Scientist: This site on an RES domain-containing protein mixes greasy side chains with polar groups and exposed loop backbone. How does an antibody cover the first while finding hydrogen-bond partners for the rest?

The target is: MKPGIVDRVLYSYRIGDPAGKHPIYDDEGARLFPGRWNTPRSPMLYTSEHYATALIEKLAHFNGVLPGNQHYIRLTIPPGVSYEEFPQTSHPGWDGIDDSISKTFGATWCLECRSCILIVPSIPGGRIERNFLINLRHPDAGKITHDMASPVPWDLRLFQI

The starting Fv is: VH: QVQLVQSGAEVKKPGSSVKVSCKASGGTFSNSAISWVRQAPGQGLEWMGGIIPDAGLTNYAQKFQGRVTITADESTSTAYMELSSLRSEDTAVYYCARQVKLGLYSVIDVWGKGTTVTVSS VL: QSVLTQPPSVSAAPGQKVTISCSGSSSNIGLASVSWYQQLPGTAPKLLIYDNSRRNSGIPDRFSGSKSGTSATLGITGLQTGDEADYYCGTNDFSLREWAVFGGGTKLTVL

Structure prediction before any mutation:
Amino acid sequence: MKPGIVDRVLYSYRIGDPAGKHPIYDDEGARLFPGRWNTPRSPMLYTSEHYATALIEKLAHFNGVLPGNQHYIRLTIPPGVSYEEFPQTSHPGWDGIDDSISKTFGATWCLECRSCILIVPSIPGGRIERNFLINLRHPDAGKITHDMASPVPWDLRLFQI
Amino acid sequence: QVQLVQSGAEVKKPGSSVKVSCKASGGTFSNSAISWVRQAPGQGLEWMGGIIPDAGLTNYAQKFQGRVTITADESTSTAYMELSSLRSEDTAVYYCARQVKLGLYSVIDVWGKGTTVTVSS
Amino acid sequence: QSVLTQPPSVSAAPGQKVTISCSGSSSNIGLASVSWYQQLPGTAPKLLIYDNSRRNSGIPDRFSGSKSGTSATLGITGLQTGDEADYYCGTNDFSLREWAVFGGGTKLTVL
Repeated sequence: MKPGIVDRVLYSYRIGDPAGKHPIYDDEGARLFPGRWNTPRSPMLYTSEHYATALIEKLAHFNGVLPGNQHYIRLTIPPGVSYEEFPQTSHPGWDGIDDSISKTFGATWCLECRSCILIVPSIPGGRIERNFLINLRHPDAGKITHDMASPVPWDLRLFQI
Repeated sequence: QVQLVQSGAEVKKPGSSVKVSCKASGGTFSNSAISWVRQAPGQGLEWMGGIIPDAGLTNYAQKFQGRVTITADESTSTAYMELSSLRSEDTAVYYCARQVKLGLYSVIDVWGKGTTVTVSS
Repeated sequence: QSVLTQPPSVSAAPGQKVTISCSGSSSNIGLASVSWYQQLPGTAPKLLIYDNSRRNSGIPDRFSGSKSGTSATLGITGLQTGDEADYYCGTNDFSLREWAVFGGGTKLTVL
């Protein structure tokens, strides 16, 4: 399967603590604490296509406990960066509590280094929103830039039910 | 694949504390929460609290706030629950449980076998 | 005093069908996915159903789950004597901010 090539500027977003153990723009957190798509041998940067999707992803990670000192960064992805989309219809069950299907796919993609960005559905985004998984070891990753971190402006209504 | 191995049964006097351990075998706590759930004899399941180890975030049920402390050591894949000021109604089986994320929710997918704590004089 | 309400017991003969109900509120079942757990006598609970209706690995298809509004139902067909157990529904509660809340449990007897 031939990867696509980004043909216009894209943006993505990632939320984290800039005073944490690692910078927000860093795949070490995913190496130490693998997500649904990676193993310790296949670190990657988890980002979301939209800021609101990144916000929902972070809220899902914290199980309703409001984290302190959260900031966001915006990545700028220029034309020429390679990408592919996860073919979810050919991988039924990828979104269950057993993450072996998604983990195997993401790890294989990462280790083969066949493209810079893997586009996957966001489960907390209803499988409507998308996440951009970035292989920072791919040559195209050098084309990606990011802004300085800015504080997340939490809306307190997110925590009232 | 992942198994949660808990420390052995304990007999405690009222007013003392107990610390129960829970070690992941055949895996890690990666990208999950660890919860503690107890069950008194003949009673139902009661969530006590949990921890998200990679963030160090804890959450305690109101009933146990101030008496329970939950910690994790990621280097050994072990979680701990300490319950203080024990009384006879704390006699129960204490389960550790792995909670994996499913979108905005979490699901307990693996239970430890339980640790019996008996509080009597 | 359980957050979710289940009948205390149900019974049916081998080969028959039984359903177990679970009633919650808008802050738990109404917003979150429901799980079902089987606890055989003297053992830890085991996950049967998650995400309202998805079977956990190794769970036979005679176990089924559904959710409507603030209520959930576990269905068991082809009852076997080995199904005698306590059954618990569970979910998240966003008002209590608890990662797990459970029903009081339902004892299934196979007569």

Colleague: Every structure and outcome here comes from prediction, and real binding may differ. Numbering is sequential along each chain. Binder residues carry VH or VL, and unlabelled ones are the target's. Each round mutates the parent, the best design so far.

Scientist: Is VH Ser106→Asn/VL Arg54→Tyr a stronger binder than the start, or a weaker one?

Colleague: Far weaker, as predicted. VH Ser106 grazes Asn63, and VL Arg54 forms a salt bridge with Asp95, though near the like-charged Arg127. The variant has no reliable docked structure, so the cause is unclear.

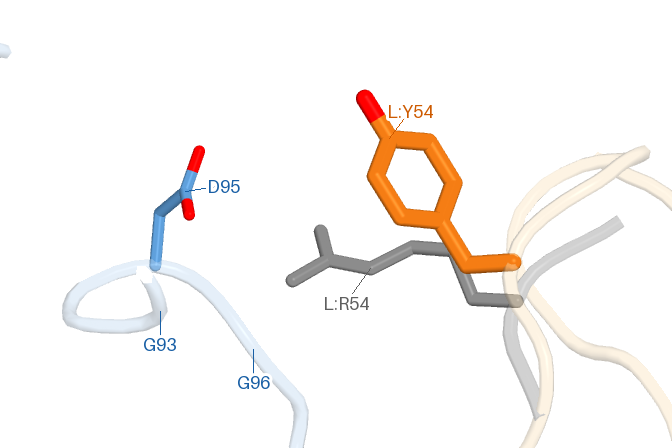
VL Arg54→Tyr near Gly93, Asp95 and Gly96, with the old side chain gray, the new one orange and target residues blue. The close-ups each come from a single predicted structure, whose polar contacts are dashed; the text counts only contacts that most of the models share.

Scientist: How does VH Ser30→Gly/VL Tyr50→Trp rank against the parent?

Colleague: Above it in predicted binding, so both mutations carry forward. VL Trp50, in the framework, covers Gly96 as well as the Ile97 that tyrosine reaches; a broad ring plausibly suits backbone left exposed by glycine. VH position 30 only brushes Phe33 and Pro34 either way. The gain comes despite losing the Asp95 salt bridge and VH Leu104's contact with Pro124.

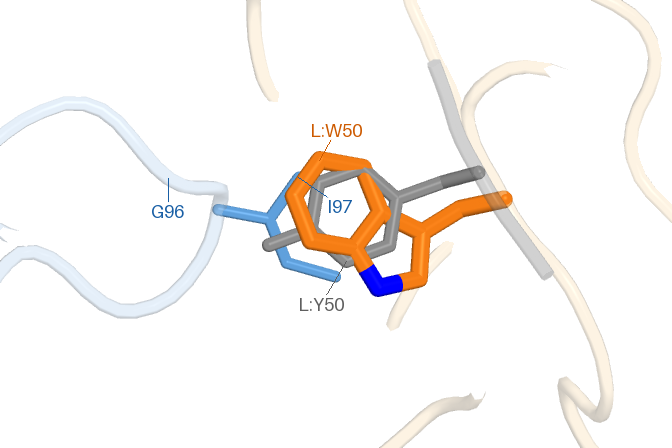
VL Tyr50→Trp beside Gly96 and Ile97.

Scientist: Is VL Arg54→Met/VL Asn92→Gln affinity-enhancing, affinity-reducing or neutral?

Colleague: Affinity-reducing, in the prediction. VL position 54 now has no steady contact as arginine or methionine. The longer VL Gln92, in CDR-L3, gains a hydrogen bond to Asn63, so the contacts don't explain the drop.

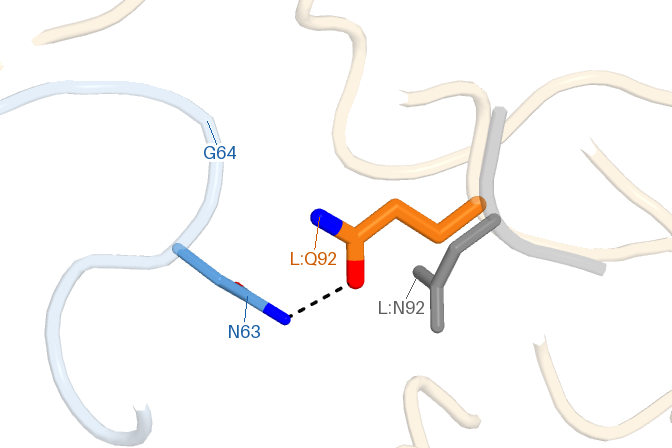
VL Asn92→Gln beside Asn63 and Gly64.

Scientist: Would VH Ala33→Ser/VL Asn92→Gln leave binding unaffected?

Colleague: No, binding is expected to rise, and this becomes the parent. VL Gln92 again reaches Asn63, which asparagine does not; amides pair well because each both donates and accepts hydrogen bonds. VH position 33 makes no steady contact before or after. Since the same bond appears in the previous round, it alone cannot account for the outcome.

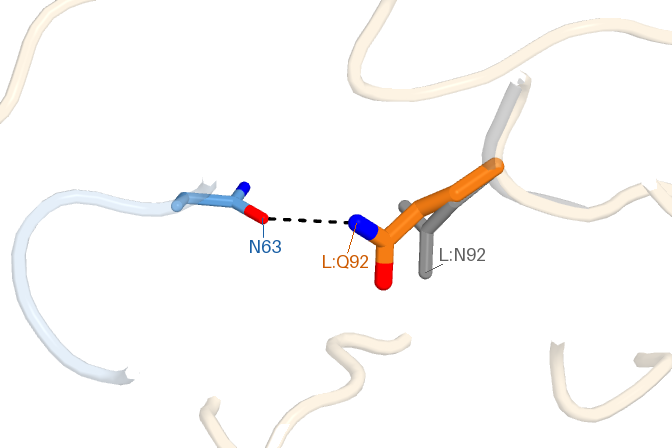
VL Asn92→Gln beside Asn63.

Scientist: How does VH Gly30→Ser/VL Trp50→Tyr bind compared with the parent?

Colleague: Much more weakly, by prediction. Yet VL Tyr50 still covers Gly96 and Ile97, the Asp95 salt bridge returns, and VH Ser30 meets Phe33 and hydrogen-bonds to the Pro34 backbone. Meanwhile VH Asn31 loses its own backbone bond to Pro34. Perhaps serine shifts CDR-H1 out of a better arrangement.

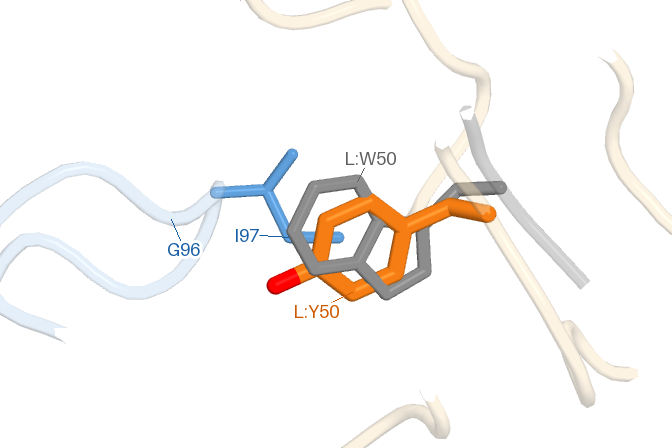
VL Trp50→Tyr beside Gly96 and Ile97.

Scientist: Is VH Leu57→Ala/VL Glu98→Arg stronger or weaker?

Colleague: Neither; predicted binding is about equal, and the parent stays. Shortening VH Leu57 in CDR-H2 gives up Val65 but keeps Phe62, suggesting the extra reach is dispensable. VL position 98 has no steady contact with either charge.

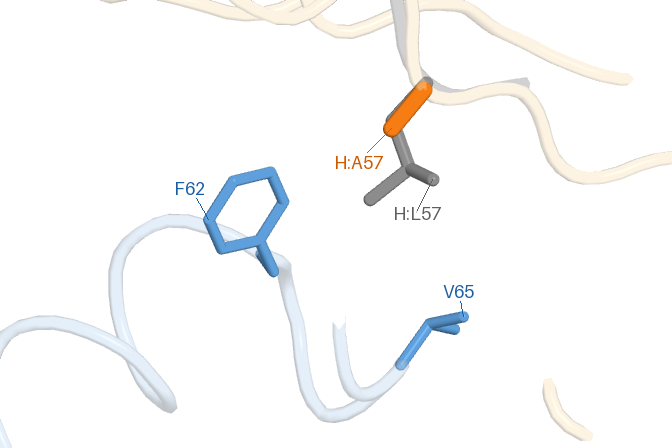
VH Leu57→Ala beside Phe62 and Val65.

Scientist: Where does VH Asp54→Lys/VH Leu104→Tyr rank?

Colleague: Far below the parent in predicted binding. VH Asp54 lies against Phe33 and hydrogen-bonds to His61, while VH Leu104 in CDR-H3 nestles against Ile56, Ala60 and Pro124. No dependable complex emerges. Lysine cannot accept a hydrogen bond as aspartate can, and tyrosine brings a hydroxyl to a greasy patch; either might be responsible.

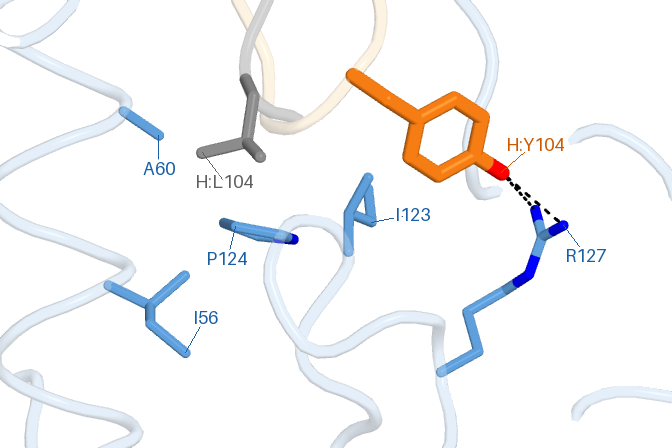
VH Leu104→Tyr among Ile56, Ala60, Ile123, Pro124 and Arg127.

Scientist: How would you classify VH Leu104→Phe/VL Trp50→Tyr?

Colleague: As roughly neutral for predicted affinity, so neither is kept. VH Phe104 meets the same residues as leucine, so that patch apparently has room for a nonpolar ring. VL Tyr50 holds Ile97 but loses Gly96, and VH Lys101 gains a bond to the Ala60 backbone. Tolerating tyrosine here casts suspicion on VH Ser30 for the earlier drop.

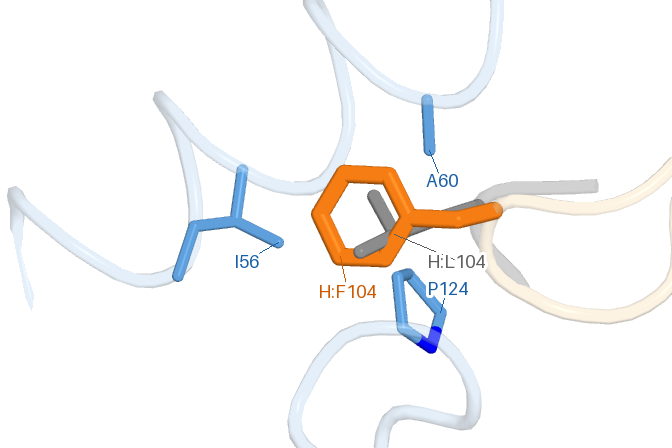
VH Leu104→Phe against Ile56, Ala60 and Pro124.

Scientist: Does VH Gly30→Ser/VH Ala55→Pro leave binding unchanged?

Colleague: No, predicted binding falls sharply. VH Ser30 again bonds to the Pro34 backbone, and VH Pro55 presses more closely on Phe62 than alanine does. But VH Asp54 loses its bond to His61, and VH Leu104 loses Ile56. Both returns to serine fare badly, though proline could also distort CDR-H2.

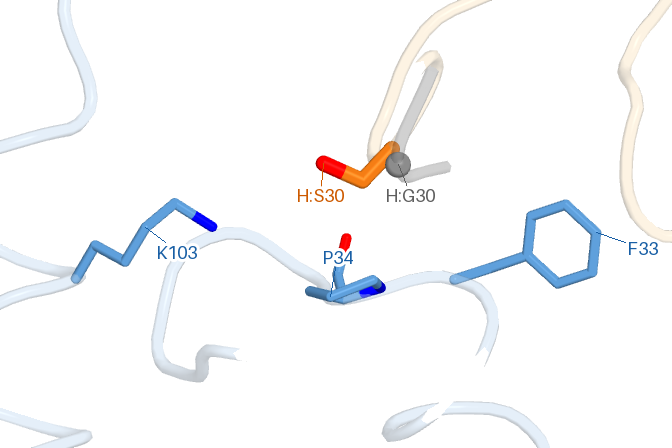
VH Gly30→Ser near Phe33, Pro34 and Lys103.

Scientist: How does VH Leu102→Thr/VH Ser106→Pro compare?

Colleague: It is modelled to bind much like the parent, which stands. VH Thr102 keeps leucine's contacts with Gly96 and Ile97, perhaps through its methyl group. VH Pro106 rests on Asn63, which serine only skims. CDR-H3 seems to accept compact residues at both positions.

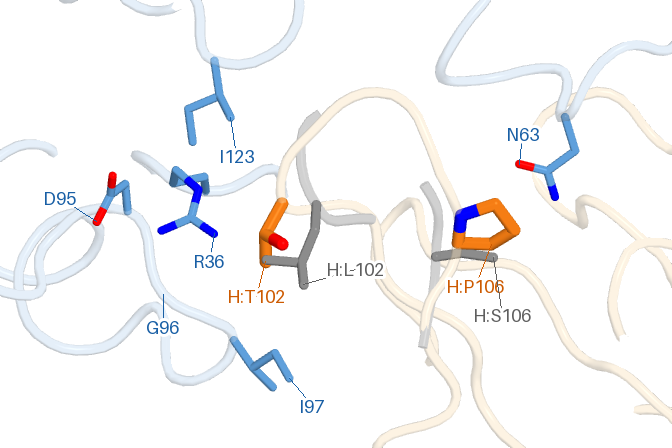
VH Leu102→Thr/VH Ser106→Pro near Asn63, Gly96 and Ile97.

Scientist: Stronger or weaker with VH Gly103→Trp/VH Ser106→Arg/VL Leu31→Phe/VL Arg97→Lys?

Colleague: Predicted to be far weaker. In the parent, VH Gly103 sits just off Ala60, Ile123 and Pro124, and VH Ser106 just off Asn63, so bulky replacements may not fit. VL Arg97 bonds to the Phe159 backbone, and VL Leu31 makes no steady contact. With no credible placement for the variant, crowding remains a guess.

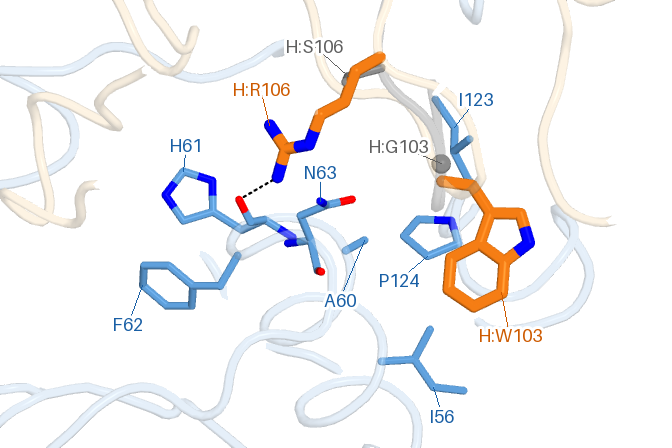
VH Gly103→Trp/VH Ser106→Arg near Ala60, Asn63, Ile123 and Pro124.

Scientist: How does VH Asn31→Ser/VH Thr58→Trp/VH Leu104→Asn/VL Trp99→Lys rank?

Colleague: Far below the parent, with no settled pose in the prediction. VL Trp99 lies over Asn63 and Val65 and bonds to the Asn63 backbone. Replacing it and VH Leu104 with polar residues plausibly strips away nonpolar cover. VH Asn31, on Pro34 and His61, and VH Thr58, at the edge of Val65, could matter too.

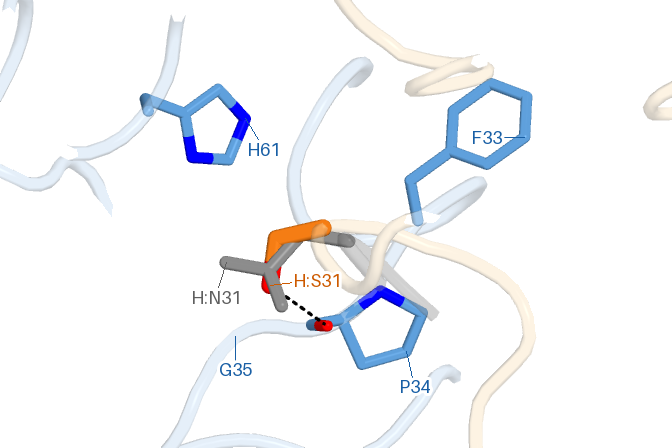
VH Asn31→Ser near Phe33, Pro34, Gly35 and His61.

Scientist: Which class fits VH Asn31→Tyr/VH Asp54→Tyr/VH Gly103→Trp/VL Phe94→Leu?

Colleague: Strongly affinity-reducing, as computed. Large rings replace the small VH residues around His61 and Ala60, and aspartate's carboxylate goes. VL Phe94 has only a glancing contact with Ile161 to lose. The variant cannot be placed with confidence, so overpacking is only an inference.

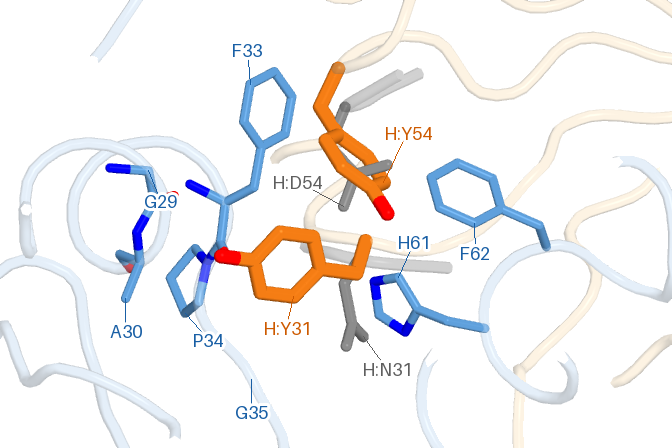
VH Asn31→Tyr/VH Asp54→Tyr near Phe33, Pro34, His61 and Phe62.

Scientist: Is binding unaffected by VH Asp54→His/VH Leu104→Tyr/VL Leu31→Met/VL Trp99→Leu?

Colleague: No, a large drop is expected, again without a trustworthy complex. VL Leu99 lacks the indole NH that can donate to the Asn63 backbone, and histidine may be a poor substitute for aspartate beside His61. VL Leu31 has no steady contact to lose, but VH Tyr104 is again a suspect.

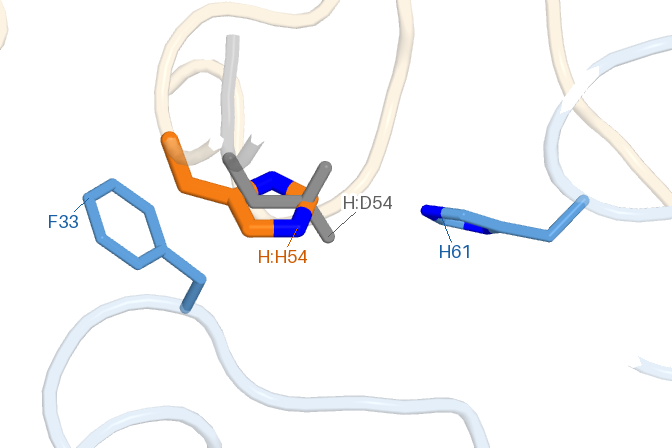
VH Asp54→His beside Phe33 and His61.

Scientist: How does VH Asp109→Thr/VL Ser95→Lys bind?

Colleague: About as the parent does, by prediction, so it isn't adopted. VH Thr109 settles against Ile97, which aspartate hardly reaches, and VL position 95 stays clear of the target. The added packing seems too peripheral to matter.

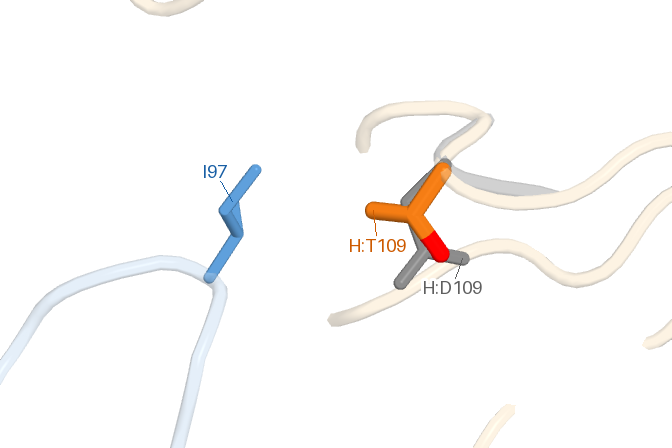
VH Asp109→Thr beside Ile97.

Scientist: Is VH Leu57→Ala/VL Ala32→Gly/VL Arg54→Met/VL Glu98→Arg stronger or weaker?

Colleague: Stronger, as predicted, and it becomes the parent. VH Ala57 again keeps Phe62 and releases Val65, while VH Val107 gains contact with Ile97. None of the mutated VL positions touches the target steadily, before or after. VH Ala57 with VL Arg98 is neutral earlier, which points to VL Gly32, VL Met54 or the combination, perhaps acting through loop shape.

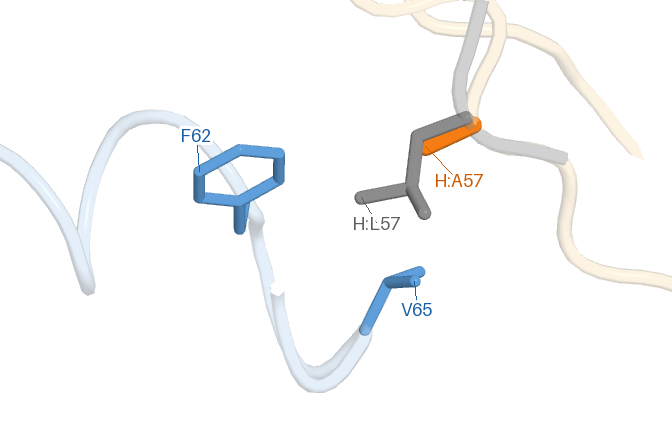
VH Leu57→Ala beside Phe62 and Val65.

Scientist: Which design is best overall?

Colleague: That last one, predicted to bind far better than the start, with a confidently modelled interface. It carries VH Ser30→Gly/Ala33→Ser/Leu57→Ala and VL Ala32→Gly/Tyr50→Trp/Arg54→Met/Asn92→Gln/Glu98→Arg.

Its sequence is: VH: QVQLVQSGAEVKKPGSSVKVSCKASGGTFGNSSISWVRQAPGQGLEWMGGIIPDAGATNYAQKFQGRVTITADESTSTAYMELSSLRSEDTAVYYCARQVKLGLYSVIDVWGKGTTVTVSS VL: QSVLTQPPSVSAAPGQKVTISCSGSSSNIGLGSVSWYQQLPGTAPKLLIWDNSMRNSGIPDRFSGSKSGTSATLGITGLQTGDEADYYCGTQDFSLRRWAVFGGGTKLTVL

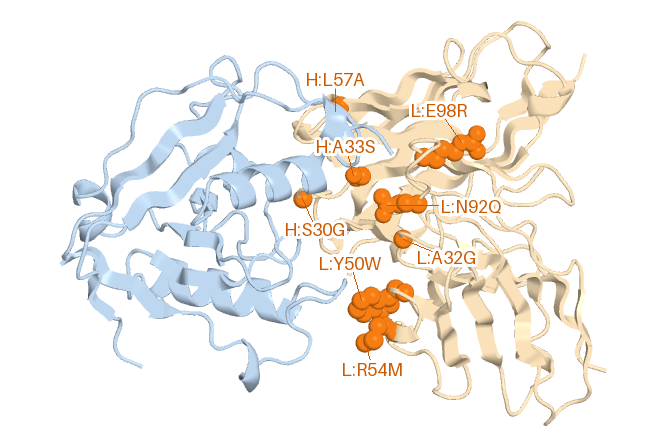
The whole final complex, with the target pale blue, the binder pale orange and side chains that differ from the start as orange spheres.

Scientist: So what does this target want from a binder?

Colleague: The predictions favor nonpolar cover with well-placed hydrogen bonds. Gly96 and Ile97 take an aromatic at VL 50, tryptophan in the best design, alongside VH Val100, VH Leu102 and VH Val107. The Pro124 patch suits leucine or phenylalanine at VH 104, and Phe62 takes VH Ile52 with small alanines nearby. For polar partners, VH Asp54 serves His61, VH Asn31 the Pro34 backbone, and VL Arg97 the Phe159 backbone. VL Gln92, VL Trp99 and VH Ser106 converge on Asn63, while the Asp95 salt bridge appears dispensable.

The predictions disfavor serine in place of VH Gly30, bulk at VH 103 or VH 106, polar groups at VH 104, and replacing VH Asp54 or VL Trp99. All of these are tested only in combination, so each warning is an inference.